The target is the archaeal large ribosomal subunit protein uL23.

Target sequence: MALIKYPITTEKAIGMIELQNKIVFVVDKSATKPGVKEEVEKTFGVKVAQVNILITPKGQKRAYVKLAKGFSADEVAAKMGVA

Starting nanobody (numbered sequentially, not by an antibody scheme): QVQLQESGGGLVAAGGSLRLSCAASGNTSGIFVMGWYRQAPGKERELVASITLFGKTNYADSVKGRFTISRDNAKNTVYLAMASLKPEDTAVYYCAAGGPNSKTGLLTGASDVDYWGQGTQVTVSS

Modelled complex:
Amino acid sequence: MALIKYPITTEKAIGMIELQNKIVFVVDKSATKPGVKEEVEKTFGVKVAQVNILITPKGQKRAYVKLAKGFSADEVAAKMGVA
Amino acid sequence: QVQLQESGGGLVAAGGSLRLSCAASGNTSGIFVMGWYRQAPGKERELVASITLFGKTNYADSVKGRFTISRDNAKNTVYLAMASLKPEDTAVYYCAAGGPNSKTGLLTGASDVDYWGQGTQVTVSS
């Protein structure tokens, strides 16, 4: 079952891609840090350094996915049509 | 600069099955979601099914349980397995592709589609 719904495409989120090597996703409420990491790594052939998850005041679950050194969030974002 | 090529359409008896394929070629970077729409004569083009890069699927209520969408990301190809076909499934089926919708990430309306295929006819005889 897919945990990741879609990437956040706001100006702030795009800035994180460029400056922090980090992509923000909206995820299913059942998503876990290991689950999101695995799904990103398998889908794009990359390594993930860190996943942080938060829930917005409106109840949307978001995952902040930082890629490991040697892997570019810009390249992953381009594959998804974000950049 | 992206070309979508459908195949697998044709004439089939009611209760039968077909499998549609759509391969994307050209500069396929940036295709987040792929799917199928259909248009029967005198009707508007409607979403049938869609699937994201992550495998998240969406189906029209009229095809749930009968149709299955799948995707091979390495081949940039989407498939629609159609079973238990009915005469009302008769339509031209169009492959569709696009980037992520900012609210859903899915294909929900025709305005979400960046690229269309030429269409393939599916005819279900009674």
């Amino acid at each position: 079952m897919a945990l990741i719904k879609y990437p956040i495409t706001t100006e702030k989120a795009i800035g994180m891609i460029e400056l922090q090597n980090k992509i923000v996703f909206v995820v299913d409420k059942s998503a876990t840090k290991p689950g999101v990491k695995e799904e990103v790594e398998k889908t794009f052939g990359v390594k993930v350094a860190q996943v942080n998850i938060l829930i917005t005041p409106k109840g949307q679950k978001r995952a902040y996915v930082k890629l490991a050194k040697g892997f570019s969030a810009d390249e992953v974002a381009a594959k998804m049509g974000v950049a | 600069q992206v070309q979508l090529q459908e195949s697998g359409g044709g004439l089939v008896a009611a209760g039968g099955s077909l499998r549609l394929s759509c391969a994307a070629s050209g500069n396929t970077s940036g295709i987040f979601v792929m799917g199928w729409y259909r248009q029967a004569p005198g009707k508007e083009r409607e979403l049938v099914a869609s699937i994201t890069l992550f495998g998240k699927t969406n189906y029209a209520d009229s095809v749930k349980g009968r149709f299955t969408i799948s995707r091979d990301n390495a081949k940039n190809t989407v498939y629609l397995a159609m079973a238990s076909l009915k005469p009302e499934d008769t339509a031209v089926y169009y492959c569709a592709a696009g980037g992520p919708n900012s609210k859903t990430g899915l294909l929900t309306g025709a305005s979400d589609v960046d690229y269309w295929g030429q269409g393939t006819q599916v005819t279900v005889s009674s």

All structures and outcomes here were computed, so any change in binding is a prediction rather than a measurement.

## Trial 1: F54M

F54M, in the nanobody's CDR2, made predicted affinity much lower. F54 had sat among the target's I4, F25, E39, T43, F44 and M80, a largely hydrophobic site where helices meet a strand. The methionine variant could not be placed on the target with confidence. Methionine is also hydrophobic, but a flexible chain probably fills this site less well than a flat, rigid ring. The starting design remained the running best.

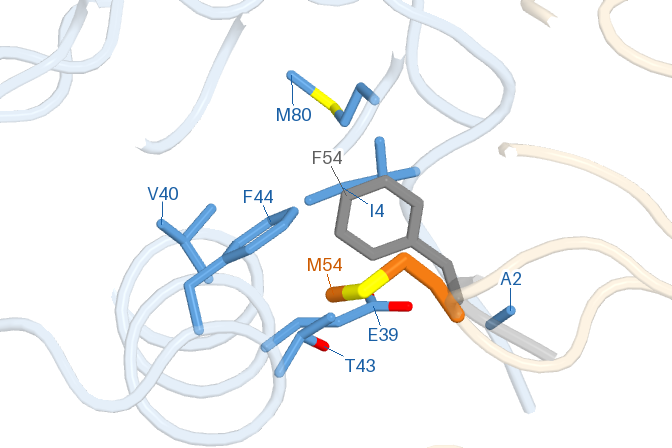
F54M laid onto the earlier pose near target I4, F44 and M80, with the old side chain gray, the new one orange and target residues blue. The close-ups each come from a single predicted structure, whose polar contacts are dashed; the description keeps to bonds found in a majority of the models.

## Trial 2: K103G

With K103G, in CDR3, computed binding was essentially unchanged. K103 had made a backbone hydrogen bond to the target's Y6, whereas the glycine held no consistent contact. Neither that bond nor the lysine side chain seemed to count for much here. The change was not kept.

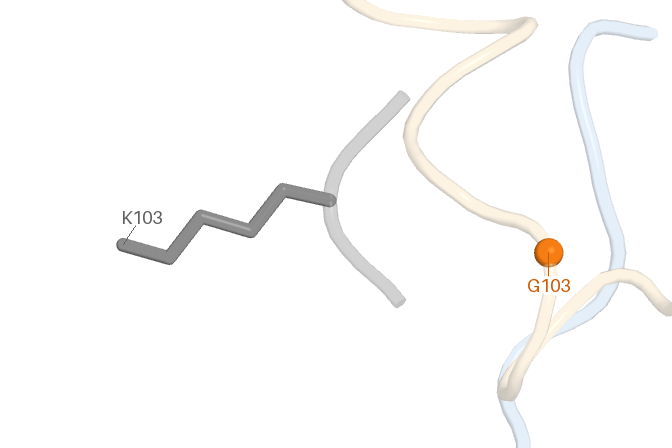
K103G, with the old binder laid onto the new pose and no target residue close enough to draw.

## Trial 3: T52N

T52N, in CDR2, came out behind in the prediction and was set aside. T52 had made no lasting contact, while the asparagine formed a hydrogen bond to the backbone of the target's K79, in a helix. A new bond need not be a net gain, since a polar group gives up water to form it, but the contacts alone did not explain the loss.

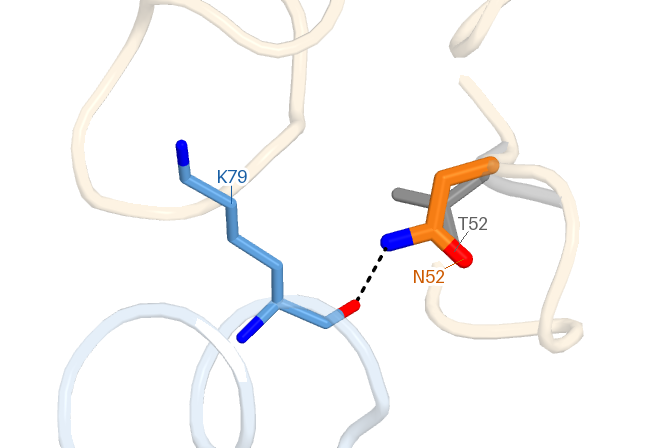
T52N near target K79, with the old binder laid onto the new pose.

## Trial 4: T52N + K103G + D114Q

T52N + K103G + D114Q was predicted to bind better and became the running best. This time N52 bonded to the backbone of the target's K5, on a strand, instead of K79. G103 retained the backbone hydrogen bond to target Y6, and the nanobody's K56 gained one to the backbone of target A2. Position 114, in CDR3, made no regular contact as either aspartate or glutamine.

Alone, T52N had been unfavorable and K103G neutral, and D114Q was never tried separately. The gain could have come from removing the charge at 114 or from the changes acting together, so the credit belonged to the set.

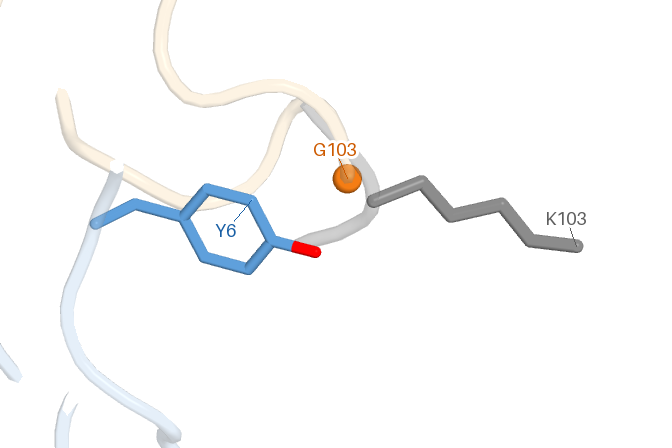
K103G in the combined variant, beside target Y6.

## Trial 5: N101L

Computed binding went up with N101L, in CDR3, and this design took over as the running best. N101 had had no stable partner, and the leucine only grazed the target's Y6. More happened around it: the nanobody's S102 came to rest against Y6, and N52 gained a hydrogen bond to the backbone of target I4. Meanwhile F54 lost its contact with target E39, and K56 its bond to A2. The leucine may have helped by shifting how the loops sat, more than by anything it buried itself.

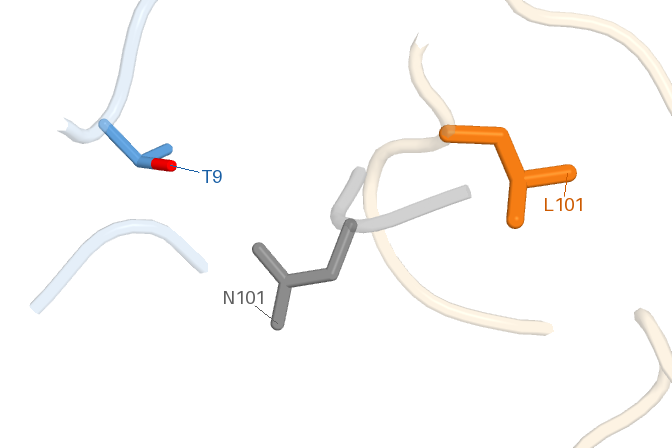
N101L, shown with target T9.

## Trial 6: G105F

G105F, also in CDR3, came out far behind in the prediction and was dropped. G105 had lain in light contact with the target's strand residues K5 and Y6, and with phenylalanine there the model found no reliable binding arrangement. A glycine this close to the target may leave no room for a ring, or may adopt a backbone shape that other residues find costly.

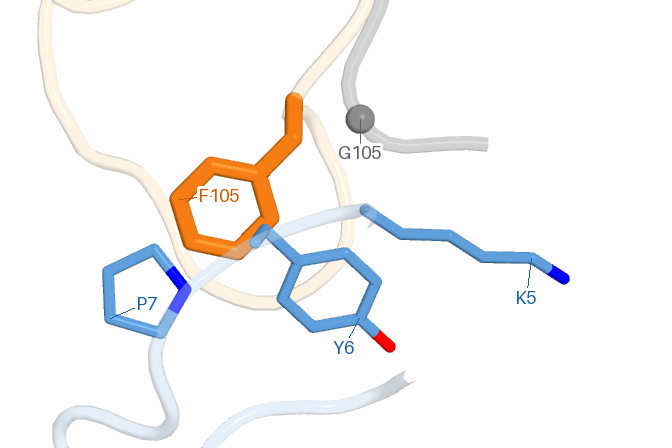
G105F laid onto the earlier pose, with target K5, Y6 and P7.

## Trial 7: L53I

Predicted affinity stayed about level with L53I, in CDR2. Leucine had leaned against the target's F44 and M80, while isoleucine kept only F44. The position apparently accepted either hydrophobic shape, and its contact with M80 looked dispensable. The running best kept its leucine.

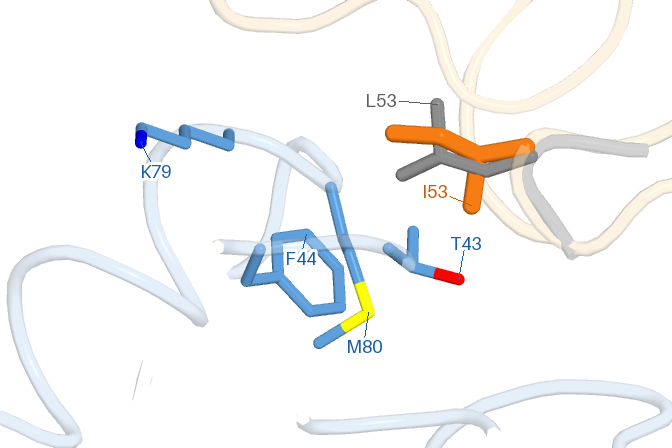
L53I among target T43, F44, K79 and M80.

## Trial 8: G30A

The G30A variant, altered in CDR1, was predicted to bind much worse and was not carried forward. G30 had skimmed the target's A78, K79, M80 and G81, where a helix runs into a loop, and in the starting design it had made backbone-to-backbone hydrogen bonds there. Alanine retained only a faint contact with G81. One added methyl group was probably enough to prevent the close approach of the two main chains, either by its bulk or by restricting the loop.

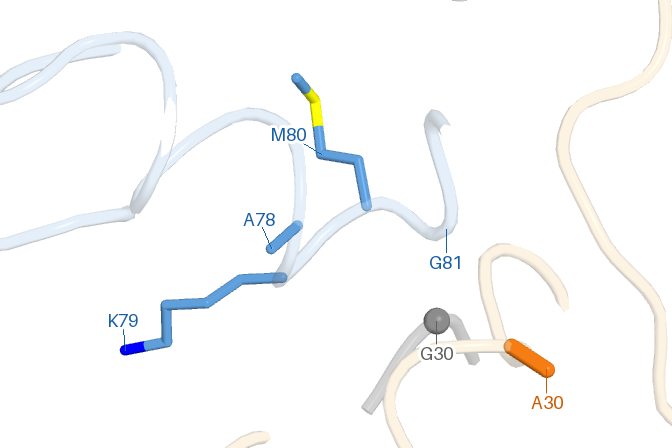
G30A beside target A78, K79, M80 and G81.

## Trial 9: L107F

L107F, in CDR3, gave higher predicted affinity and became the running best. Neither leucine nor phenylalanine made persistent contact with the target, so the interface offered no direct explanation. The larger ring might have supported CDR3 against the body of the nanobody, but that was only a conjecture.

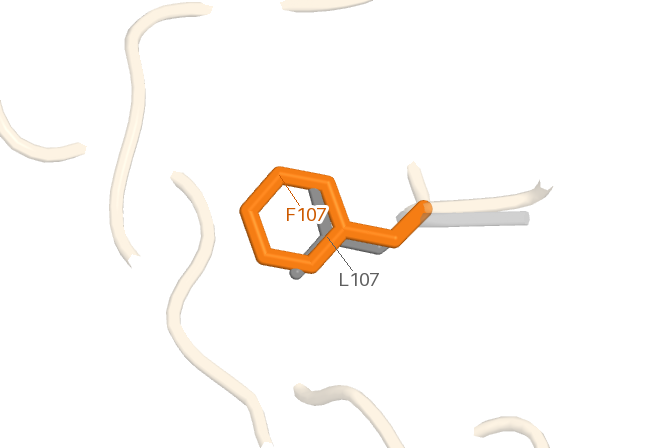
L107F, with no target residue near enough to be drawn.

## Trial 10: F32I

With F32I, in CDR1, computed binding fell sharply. F32 had nestled against the target's Y6, P7 and M80, bridging the strand and the helix. The isoleucine variant had no well-defined position on the target and was discarded. Tyrosine, proline and methionine all make good partners for an aromatic ring, and a shorter, branched side chain probably could not span them.

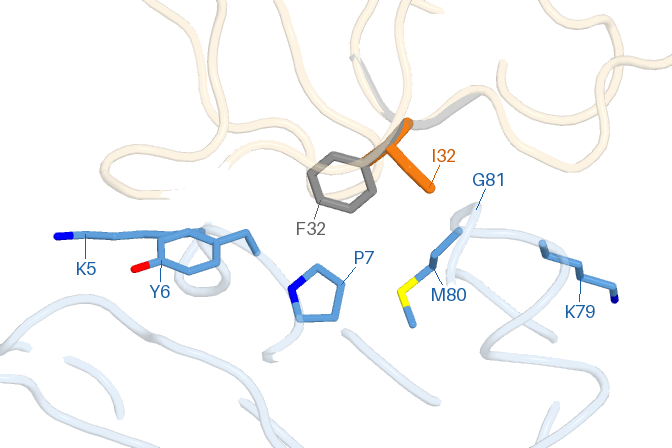
F32I laid onto the earlier pose, near target Y6, P7 and M80.

## Trial 11: F32L

F32L was predicted to bind far worse than the running best, which kept F32. Leucine branches farther from the backbone than isoleucine and is often the closer substitute for phenylalanine, yet here too the contacts with target Y6, P7 and M80 gave way to an uncertain complex. Together the two trials suggested that the site needed the ring's size and flatness as well as its hydrophobicity.

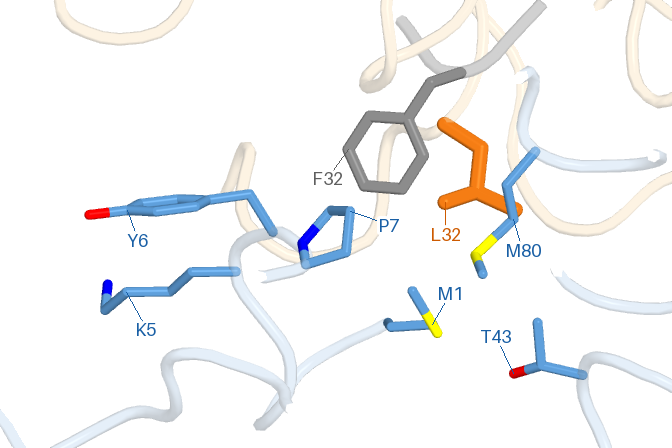
F32L, with target residues including Y6, P7 and M80.

## Trial 12: F54Y

Predicted affinity was much lower with F54Y, and the change was not adopted. In the running best, F54 was surrounded by the target's I4, F25, T43, F44 and M80. Tyrosine preserved the ring and added only a hydroxyl, but the model could no longer settle on a complex. Aromaticity was thus not sufficient: the site probably lacked either space or a hydrogen-bonding partner for a polar tip.

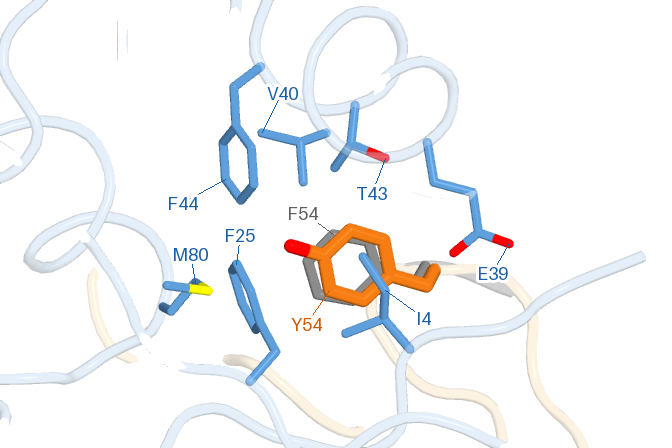
F54Y laid onto the earlier pose, among target I4, F25, T43, F44 and M80.

## Trial 13: G105T

G105T sent computed binding steeply down, leaving the running best as it was. The glycine's glancing contact with target K5 and Y6 was replaced by no dependable placement at all. Threonine is much smaller than phenylalanine and is polar, so the earlier loss at this position was unlikely to have been just a matter of a large hydrophobic ring.

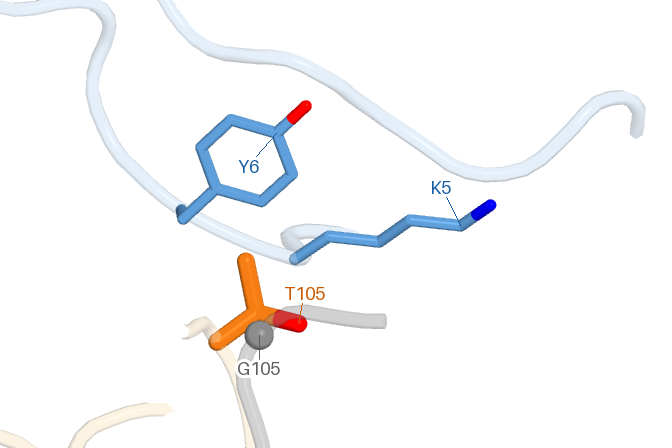
G105T laid onto the earlier pose, next to target K5 and Y6.

## Trial 14: G30R + F32S + L101I

G30R + F32S + L101I finished far behind in the prediction and was not kept. Beforehand, G30 had bonded backbone to backbone with the target's K79, F32 had rested on Y6, P7 and M80, and L101 had brushed Y6. Afterwards the binding mode was unresolved. Since milder changes at 30 and 32 had each been very costly, arginine and serine were both plausible causes, but this trial could not separate them or say anything about L101I alone.

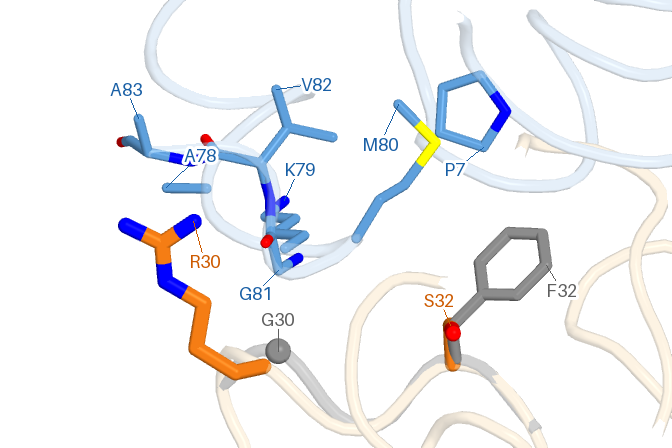
G30R and F32S laid onto the earlier pose, with target P7 and the stretch from A78 to A83.

## Trial 15: F54I

F54I was predicted to bind much worse, so the phenylalanine stayed. No trustworthy arrangement replaced the ring's contacts with target I4, F25, T43, F44 and M80. Isoleucine is nonpolar but carries its bulk near the backbone, and it probably left the far end of the site empty. As with methionine, hydrophobicity without the matching shape appeared inadequate.

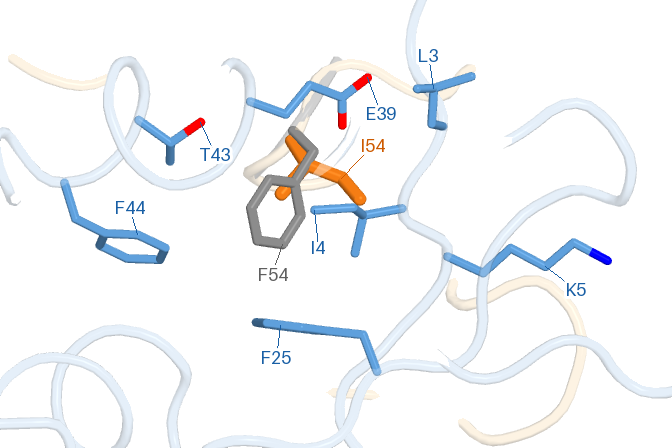
F54I laid onto the earlier pose, near target I4, F25, T43 and F44.

## Trial 16: F32Q + P100V + L101F

Computed binding dropped heavily with F32Q + P100V + L101F, and none of these changes was retained. The nanobody's F32 and P100 had shared the target's P7 and M80, with F32 also reaching Y6 and P100 reaching G81, while L101 had lain lightly against Y6. The variant could not be positioned reliably. Trading the ring at 32 for a polar amide might have sufficed, though losing proline's rigidity or enlarging residue 101 could also have contributed.

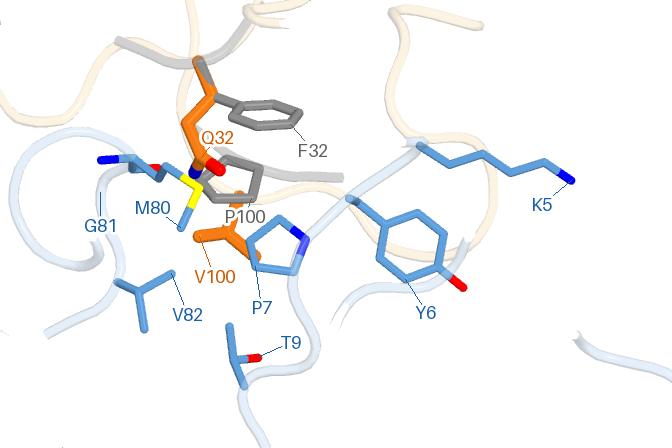
F32Q and P100V laid onto the earlier pose, with target residues including Y6, P7, M80 and G81.

## Trial 17: F54T

F54T gave far lower predicted affinity and was passed over. Where the ring had engaged target I4, F25, T43, F44 and M80, threonine offered a short side chain with a hydroxyl, and no convincing complex emerged. It plausibly combined two earlier problems, underfilling the site and bringing a polar group into nonpolar surroundings.

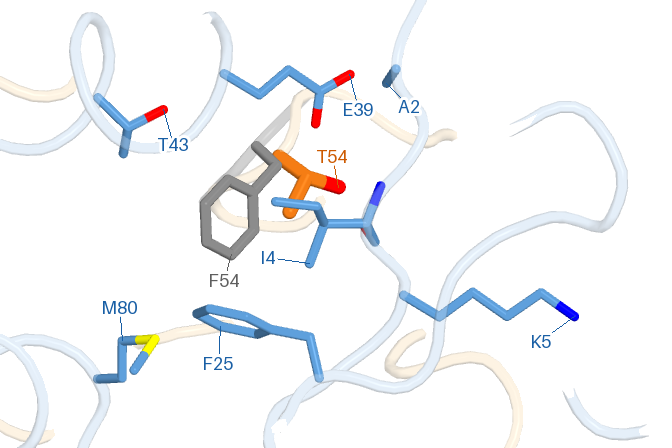
F54T laid onto the earlier pose, near target I4, F25, T43 and M80.

## Trial 18: G105N

G105N came out far behind the running best in the prediction and was not taken up. Once more, the glycine's slight contact with target K5 and Y6 gave way to an ill-defined complex. Asparagine can often adopt backbone conformations typical of glycine, so this result leaned toward a lack of room for a side chain, although a strict conformational requirement remained possible.

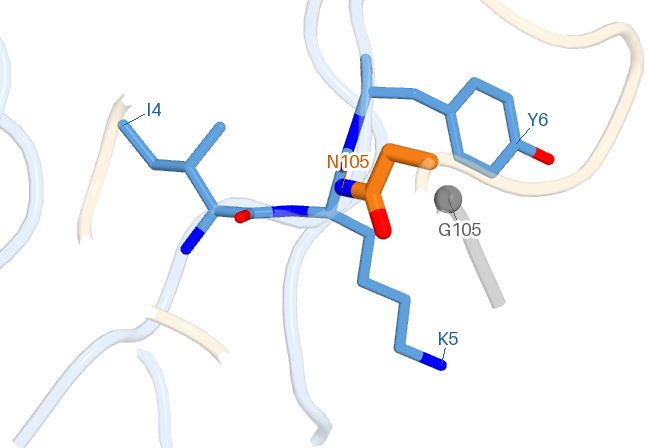
G105N laid onto the earlier pose, beside target I4, K5 and Y6.

## The resulting design

The best design overall was the one from trial 9, carrying T52N + N101L + K103G + L107F + D114Q. It was predicted to bind far better than the starting nanobody, with a confidently modelled interface.

Final sequence: QVQLQESGGGLVAAGGSLRLSCAASGNTSGIFVMGWYRQAPGKERELVASINLFGKTNYADSVKGRFTISRDNAKNTVYLAMASLKPEDTAVYYCAAGGPLSGTGLFTGASDVQYWGQGTQVTVSS

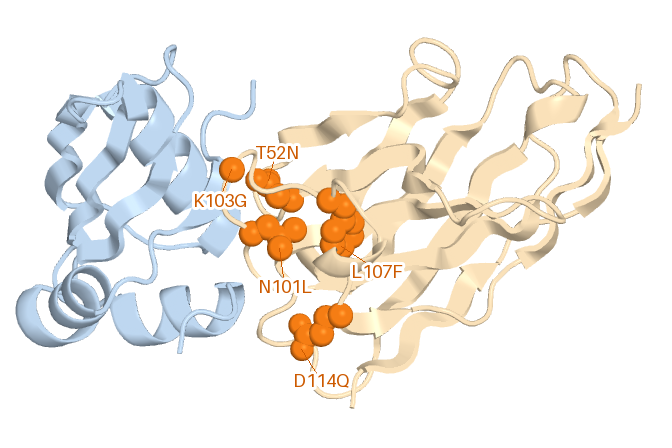
The whole final complex, with the target pale blue, the nanobody pale orange and the side chains that differ from the start as orange spheres.

## What this target wants from a binder

The predictions favored two phenylalanines on the binder, on either side of the target's M80. F54 filled the site formed with target I4, F25, T43 and F44, and F32 lay against target Y6 and P7. Every replacement tried at either position was heavily penalized, even tyrosine at 54. They also favored glycine at binder positions 30 and 105, which approached the target's K79 and its K5 and Y6, respectively.

Around this core, binder position 53 accepted leucine or isoleucine against target F44. N52 bonded to the backbone of target I4 and K5, though it was favored only in combination with other changes. The binder's P100 met target P7, M80 and G81, S102 met Y6, and K56 lay against A2 and K5 while forming a salt bridge with D28. None of those three binder residues was changed alone, so their individual worth remained unknown.

The isolated gains in predicted binding came from larger or more hydrophobic CDR3 residues, L101 and F107, that had little or no direct contact with the target. The predictions therefore favor exploring such supporting positions, while avoiding aliphatic or polar substitutes for the two rings and any side chain on the two close-lying glycines.